The target was a bacterial PadR family transcriptional regulator.

Target sequence: MAAPKNKGYRHLPAFILLAAAQAPGHGADLLARIRSLLPEASLDSGAVYRTLNALEREGELAATWDTAGPGPARKVYRLTPPGWERLDFWRADIAHRLTLLGRFLEAASNVQAARPGPQTDAAPSGESARI

Starting minibinder sequence: SPPLSPAEQVRILRQVVRVFYNATKAKKDAGGDDDADDYDDKLKMLERVLKALKKASKGGEAEQKEAVQRAKLILLLIFF

Predicted complex (target, then binder):
């Protein structure tokens, strides 16, 4: 039984499709590309491979088996035409969400600049190392 | 209004990410054993983002811009 609403990550499929759009690759290659973009990510490999399998089943990724190397055969994933369409959907959706986040940050800055403080606290360029 | 400077974006994002951290921790504490590992992974990512933003607050503009971009992407990965 999956937890209904907090399992997984909101945009992991988008990052996986983006990684596959850069070049075909094994699951480990795609994960490395995501981590290169997001060094702070602590992604469970199980979640990544489950998402890869789902995207393959849904036709957004296609896989072929790579048997050329000396080790066991590995899937090579590549973005399909439906996958390209889905990536563009994610691009537009994420662009919209970034706009909203930007508006919030601007509003928060305006509130702080207008804060009626009895003391003019120093600008936070010398911010305490407390966090 | 004028665009935020990278330094101001770092300062504000540290506050925002801490709010998400605290909210995520509260959900973990309220949810019992289910999905504890999932919440732990998210908390670890948010902690790393906070550390990166703290480091960037002491750095130059380029480091601040990069840390801001990555913080936004981590929030999008997890929440938005």
């Amino acid at each position: 039984m999956a937890a209904p609403k907090n399992k997984g990550y909101r945009h992991l499929p988008a990052f996986i499709l983006l990684a596959a759009a850069q070049a075909p690759g094994h699951g480990a290659d795609l994960l490395a590309r995501i981590r290169s973009l997001l060094p702070e990510a602590s992604l469970d490999s199980g979640a990544v491979y489950r998402t890869l399998n789902a995207l393959e089943r849904e036709g957004e990724l296609a896989a072929t088996w790579d048997t050329a190397g000396p080790g066991p055969a590995r899937k090579v994933y590549r973005l399909t035409p439906p996958g390209w369409e889905r990536l563009d959907f994610w691009r537009a959706d994420i662009a919209h969400r970034l706009t909203l986040l930007g508006r919030f940050l601007e509003a928060a800055s305006n509130v702080q600049a207008a804060r009626p403080g009895p003391q003019t606290d120093a600008a936070p360029s010398g911010e305490s190392a407390r966090i | 209004s004028p665009p935020l400077s990278p330094a101001e974006q770092v300062r504000i994002l540290r506050q925002v990410v801490r709010v998400f951290y605290n909210a995520t921790k509260a959900k973990k504490d309220a949810g019992g054993d289910d999905d504890a590992d999932d919440y732990d992974d998210k908390l670890k990512m948010l902690e790393r983002v906070l550390k990166a933003l703290k480091k960037a607050s002491k750095g130059g503009e380029a480091e601040q811009k990069e840390a801001v971009q990555r913080a936004k992407l981590i929030l999008l990965l997890i929440f938005f």

All structures and effects on binding described here were computed by a predictive model, and none was measured experimentally.

## Step 1: R48I and K54L

Replacing two basic residues in binder helix 2, R48I and K54L, was strongly disfavored by the calculation relative to the starting design. R48 had rested against target E40, while K54 only grazed target I131. The variant could not be placed reliably on the target and was discarded. Losing a positive charge beside E40 may have contributed, but neither replacement was tested alone.

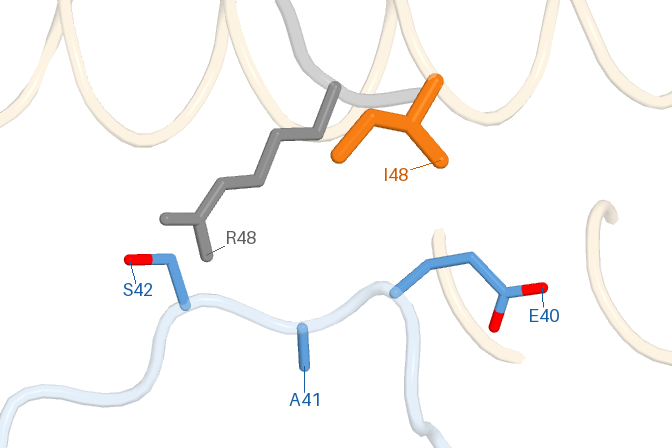
R48I near target E40, A41 and S42, with the old side chain in gray, the new one in orange and target residues in blue. The close-ups each come from a single predicted structure, whose polar contacts are dashed; some don't hold up in repeat predictions, and the text doesn't count them.

## Step 2: L4Y

L4Y, in the binder's N-terminal loop, was predicted to be neutral. Tyrosine added hydrogen bonds to target N110 and the E106 backbone, but both this position and binder I12 lost contact with target L105. The polar gains may have offset the hydrophobic losses, and the starting design was retained.

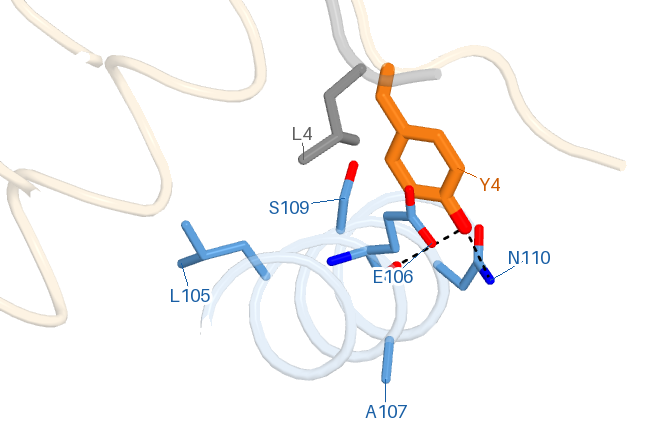
L4Y with target L105, E106, S109 and N110.

## Step 3: M45F and L77W

Together, M45F and L77W were predicted to impair binding severely and were dropped. M45 in helix 2 had lain against target Y9 and A41–L43, and L77 in helix 3 against target Y9, L12 and F15. No dependable complex emerged, suggesting that at least one aromatic ring was too bulky for this largely hydrophobic patch.

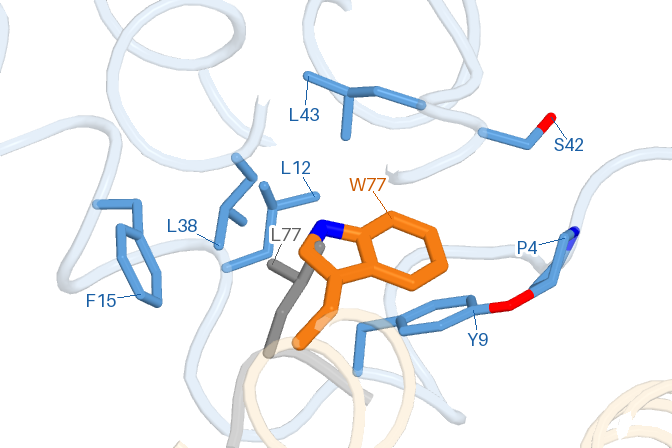
L77W among target Y9, L12, F15, L38 and L43.

## Step 4: D41N

D41N in helix 2 was computed to be favorable and was carried forward. The aspartate had made only marginal contact with target Y9, S42 and D44, whereas asparagine formed a hydrogen bond to S42. The similarly sized, uncharged amide probably also relieved repulsion from the acidic D44.

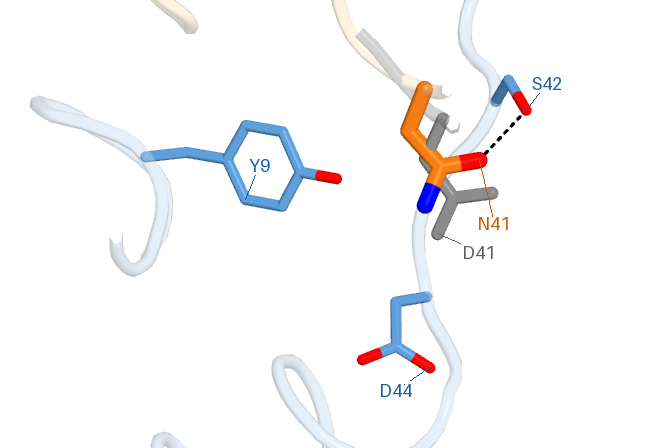
D41N beside target Y9, S42 and D44.

## Step 5: I12L and M45I

With I12L and M45I, predicted binding was reduced relative to the best design so far, and neither was kept. Position 12 in helix 1 still touched target L105 and S109. Position 45 retained target A41 but lost Y9 and S42, and binder K42 also lost Y9. The shorter, branched isoleucine may have lacked methionine's reach, although this step did not separate the replacements.

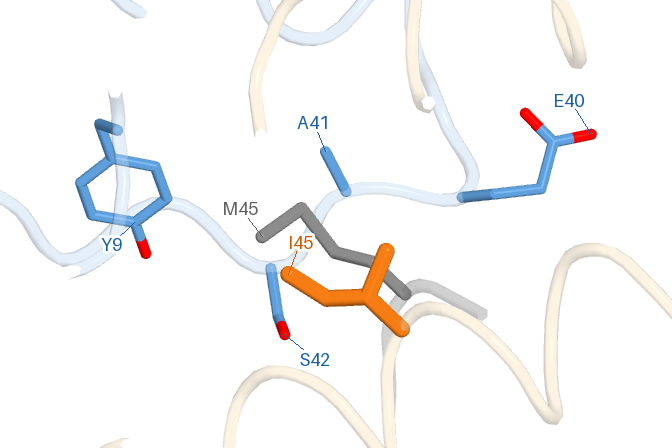
M45I with target Y9, E40, A41 and S42.

## Step 6: L76T

L76T in helix 3 was predicted to be highly deleterious and was rejected. Leucine had nestled against target R97 and L98 while its backbone hydrogen-bonded to target H11. With threonine, the binder's placement became uncertain, presumably because a small polar side chain could not supply the same hydrophobic anchor.

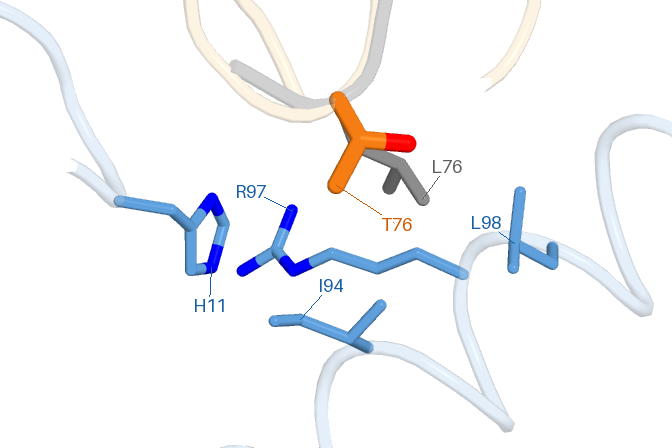
L76T near target H11, I94, R97 and L98.

## Step 7: K27F and K44T

K27F and K44T left predicted binding essentially unchanged and were not adopted. Position 27 in helix 1 had no persistent target partner in either form, and threonine preserved the contact of K44 in helix 2 with target S42. Contacts shifted elsewhere, including loss of the hydrogen bond from binder Q15 to target Q112, with little net effect.

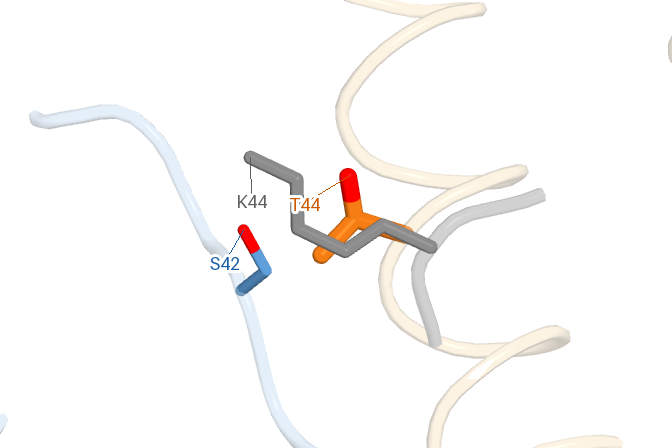
K44T beside target S42.

## Step 8: D38F

D38F in helix 2 was predicted to improve binding and joined D41N in the best design so far. Aspartate had only skimmed the target's N6–Y9 loop, whereas phenylalanine lay against K7, G8 and Y9. Binder R11 also gained a hydrogen bond to target Q112, although backbone bonds with target N6 and H11 were lost. The ring likely offered the loop a broader nonpolar surface.

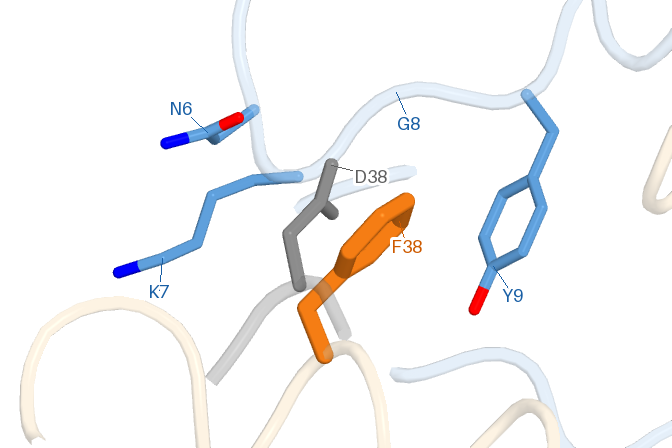
D38F with target N6, K7, G8 and Y9.

## Step 9: I12L

Alone, I12L was predicted to be neutral and was not retained. Both isomers contacted target L105 and S109; elsewhere, binder S1 gained a hydrogen bond to target N110 as binder R11 lost its bond to target Q112. This pointed to M45I as the likelier liability in step 5, though the background differed.

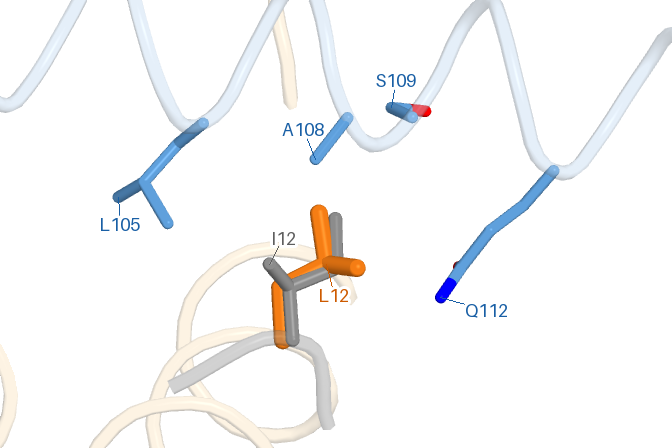
I12L near target L105, A108, S109 and Q112.

## Step 10: I12L and V49T

Pairing I12L with V49T was favored by the calculation, and both were carried forward. Given step 9, the gain depended on V49T, alone or in concert with L12. Local contacts did not explain it: T49 in helix 2 engaged target E40 less than valine had, and position 12 lost target S109. Binder L77 and I78, however, gained backbone hydrogen bonds to target H11 and R10, respectively, suggesting better seating of helix 3.

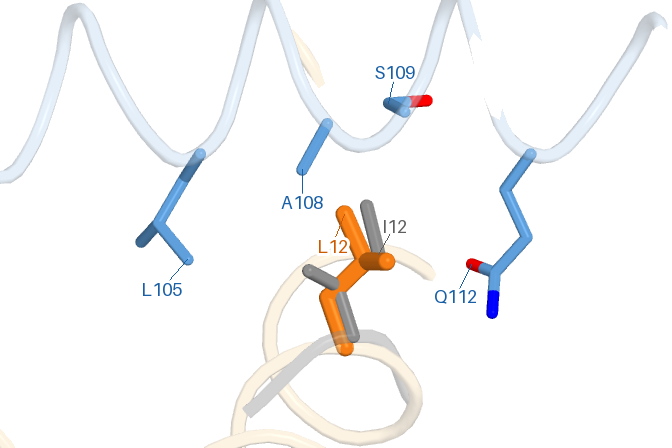
I12L with target L105, A108, S109 and Q112.

## Step 11: P3N and S5P

P3N and S5P were jointly predicted to be beneficial and entered the best design so far. Neither loop position engaged the target consistently, before or after. Binder E8 gained a hydrogen bond to target S109, and binder R70 reached target L38. Relocating the rigid proline may have acted indirectly, by changing the approach to helix 1.

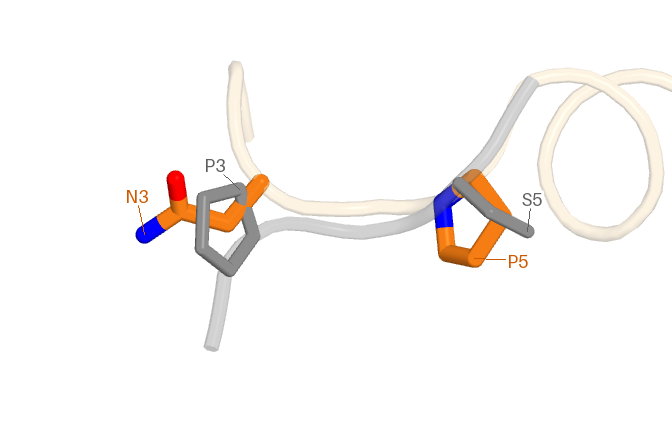
P3N and S5P, with no target residue near enough to be shown.

## Step 12: R11H and T49A

The combination of R11H and T49A was computed to be strongly unfavorable and was discarded. In helix 1, histidine lost arginine's hydrogen bond to target Q112, while in helix 2 alanine gave up threonine's slight contact with target E40. Binder M45 also separated from target L43. Both new side chains may have been too short, but their contributions were unresolved.

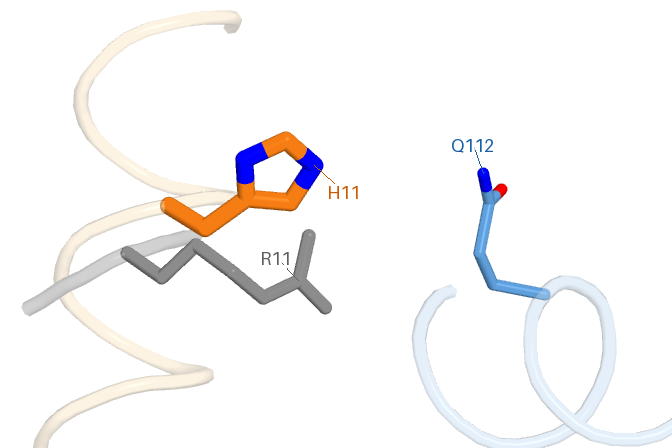
R11H near target Q112.

## Step 13: R70W

Predicted binding was sharply reduced by R70W in helix 3, so arginine stayed. Tryptophan preserved contact with target L38, P39 and E40 and added A41, but forfeited the salt bridge to E40. Hydrogen bonds to target Q112 and S42 disappeared elsewhere. Extra packing apparently could not compensate for these polar losses.

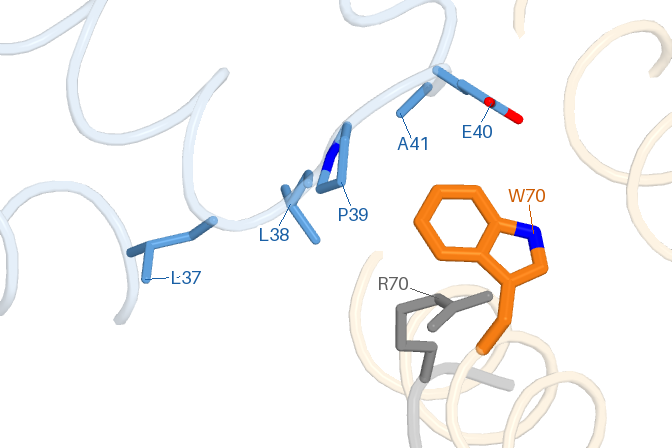
R70W with target L38, P39, E40 and A41.

## Step 14: I74Y

I74Y, also in helix 3, was predicted to impair binding greatly and was rejected. Isoleucine had fitted against target L38 and E40, whereas the tyrosine variant had no well-defined binding mode. Its larger, polar-tipped ring may have crowded this target loop.

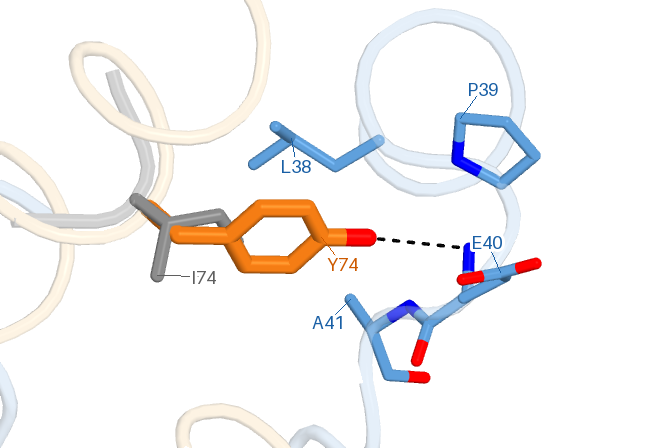
I74Y near target L38, P39, E40 and A41.

## Step 15: E47A

E47A in helix 2 was neither favored nor disfavored by the calculation and was not kept. Neither glutamate nor alanine maintained contact with the target, consistent with a position contributing little to the interface.

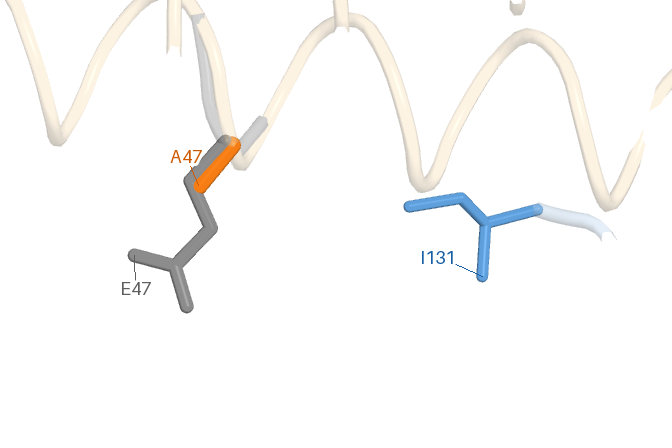
E47A with target I131.

## Step 16: L77F

L77F was predicted to be deleterious, and leucine was retained. Phenylalanine still touched target L12 and F15 and also reached Y9 and L43, but the backbone hydrogen bonds to target R10 and H11 were lost. The ring plausibly displaced the end of helix 3, a reading compatible with the tryptophan-containing variant in step 3.

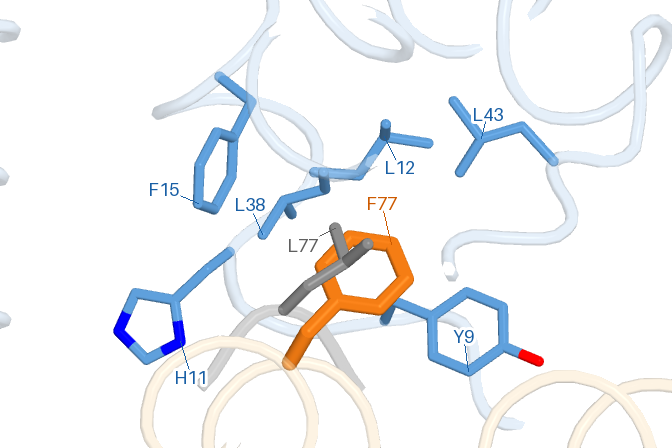
L77F among target Y9, H11, L12, F15 and L43.

## Step 17: R18P

Predicted binding was about the same with R18P in helix 1, which was not adopted. A glancing contact with target R130 gave way to one with I131. Proline often disrupts helices, and binder L77 lost its backbone bonds to target R10 and H11. A new backbone bond from binder F80 to target R10 may have compensated.

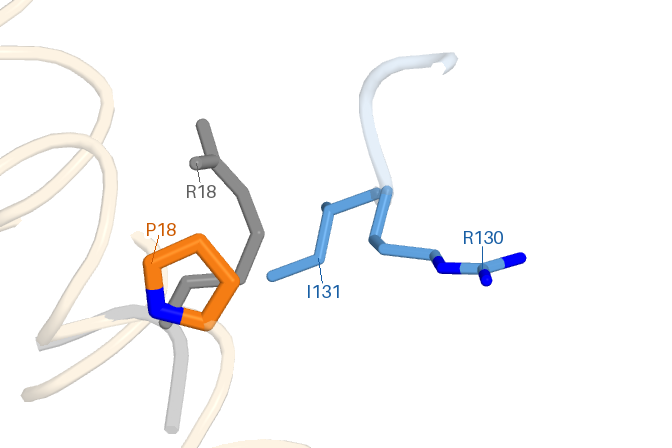
R18P near target R130 and I131.

## Step 18: A52S

A52S in helix 2 was computed to be neutral, leaving the best design so far in place. Serine turned a marginal contact with target E40 into a hydrogen bond, while binder F38 lost target Y9. These changes may have cancelled, or the bond may have offered little advantage over bonding to water.

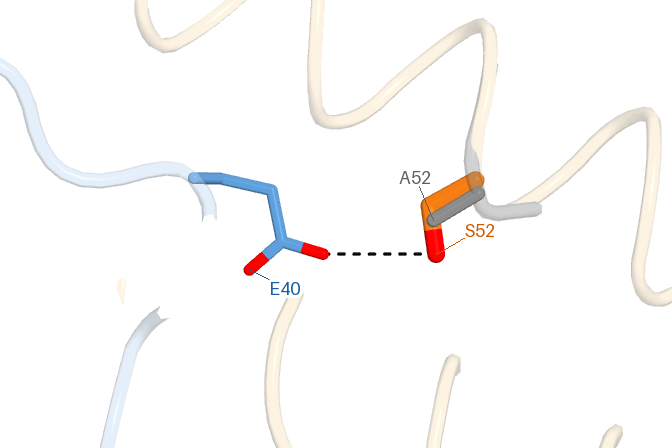
A52S beside target E40.

## Final design and target preferences

The best design overall came from step 11 and carried P3N, S5P, I12L, D38F, D41N and V49T. Its predicted binding was greatly improved over the start, and its interface was modelled with confidence.

Final sequence: SPNLPPAEQVRLLRQVVRVFYNATKAKKDAGGDDDADFYDNKLKMLERTLKALKKASKGGEAEQKEAVQRAKLILLLIFF

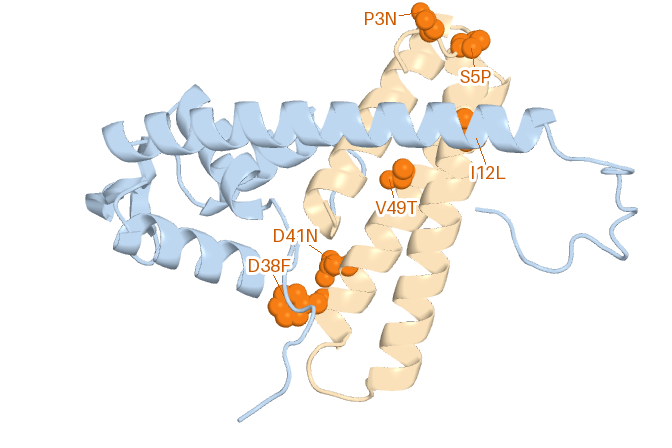
The final complex, with the target in pale blue, the binder in pale orange and side chains that differ from the start as orange spheres.

The predictions favored an aliphatic core on binder helix 3: I74 against target L38 and E40, L76 against target R97 and L98, and L77 against target L12 and F15, supported by backbone hydrogen bonds to target R10 and H11. On helix 2, they favored aromatic F38 against target K7 and Y9, neutral N41 bonding to target S42 and, less certainly, long, flexible M45. Threonine was preferred to valine at binder position 49 when L12 lay against target L105. Binder R70 supplied a salt bridge to target E40, while the value of binder R11's reach to target Q112 remained tentative.

The calculations argued against aromatic residues at binder positions 70, 74 and 77, even where they added contacts, and against a small polar residue at 76. Additional peripheral hydrogen bonds from positions 4 and 52 brought no predicted gain. Overall, the predictions favored preserving the helix 3 anchors and the salt bridge while refining the side chains around them.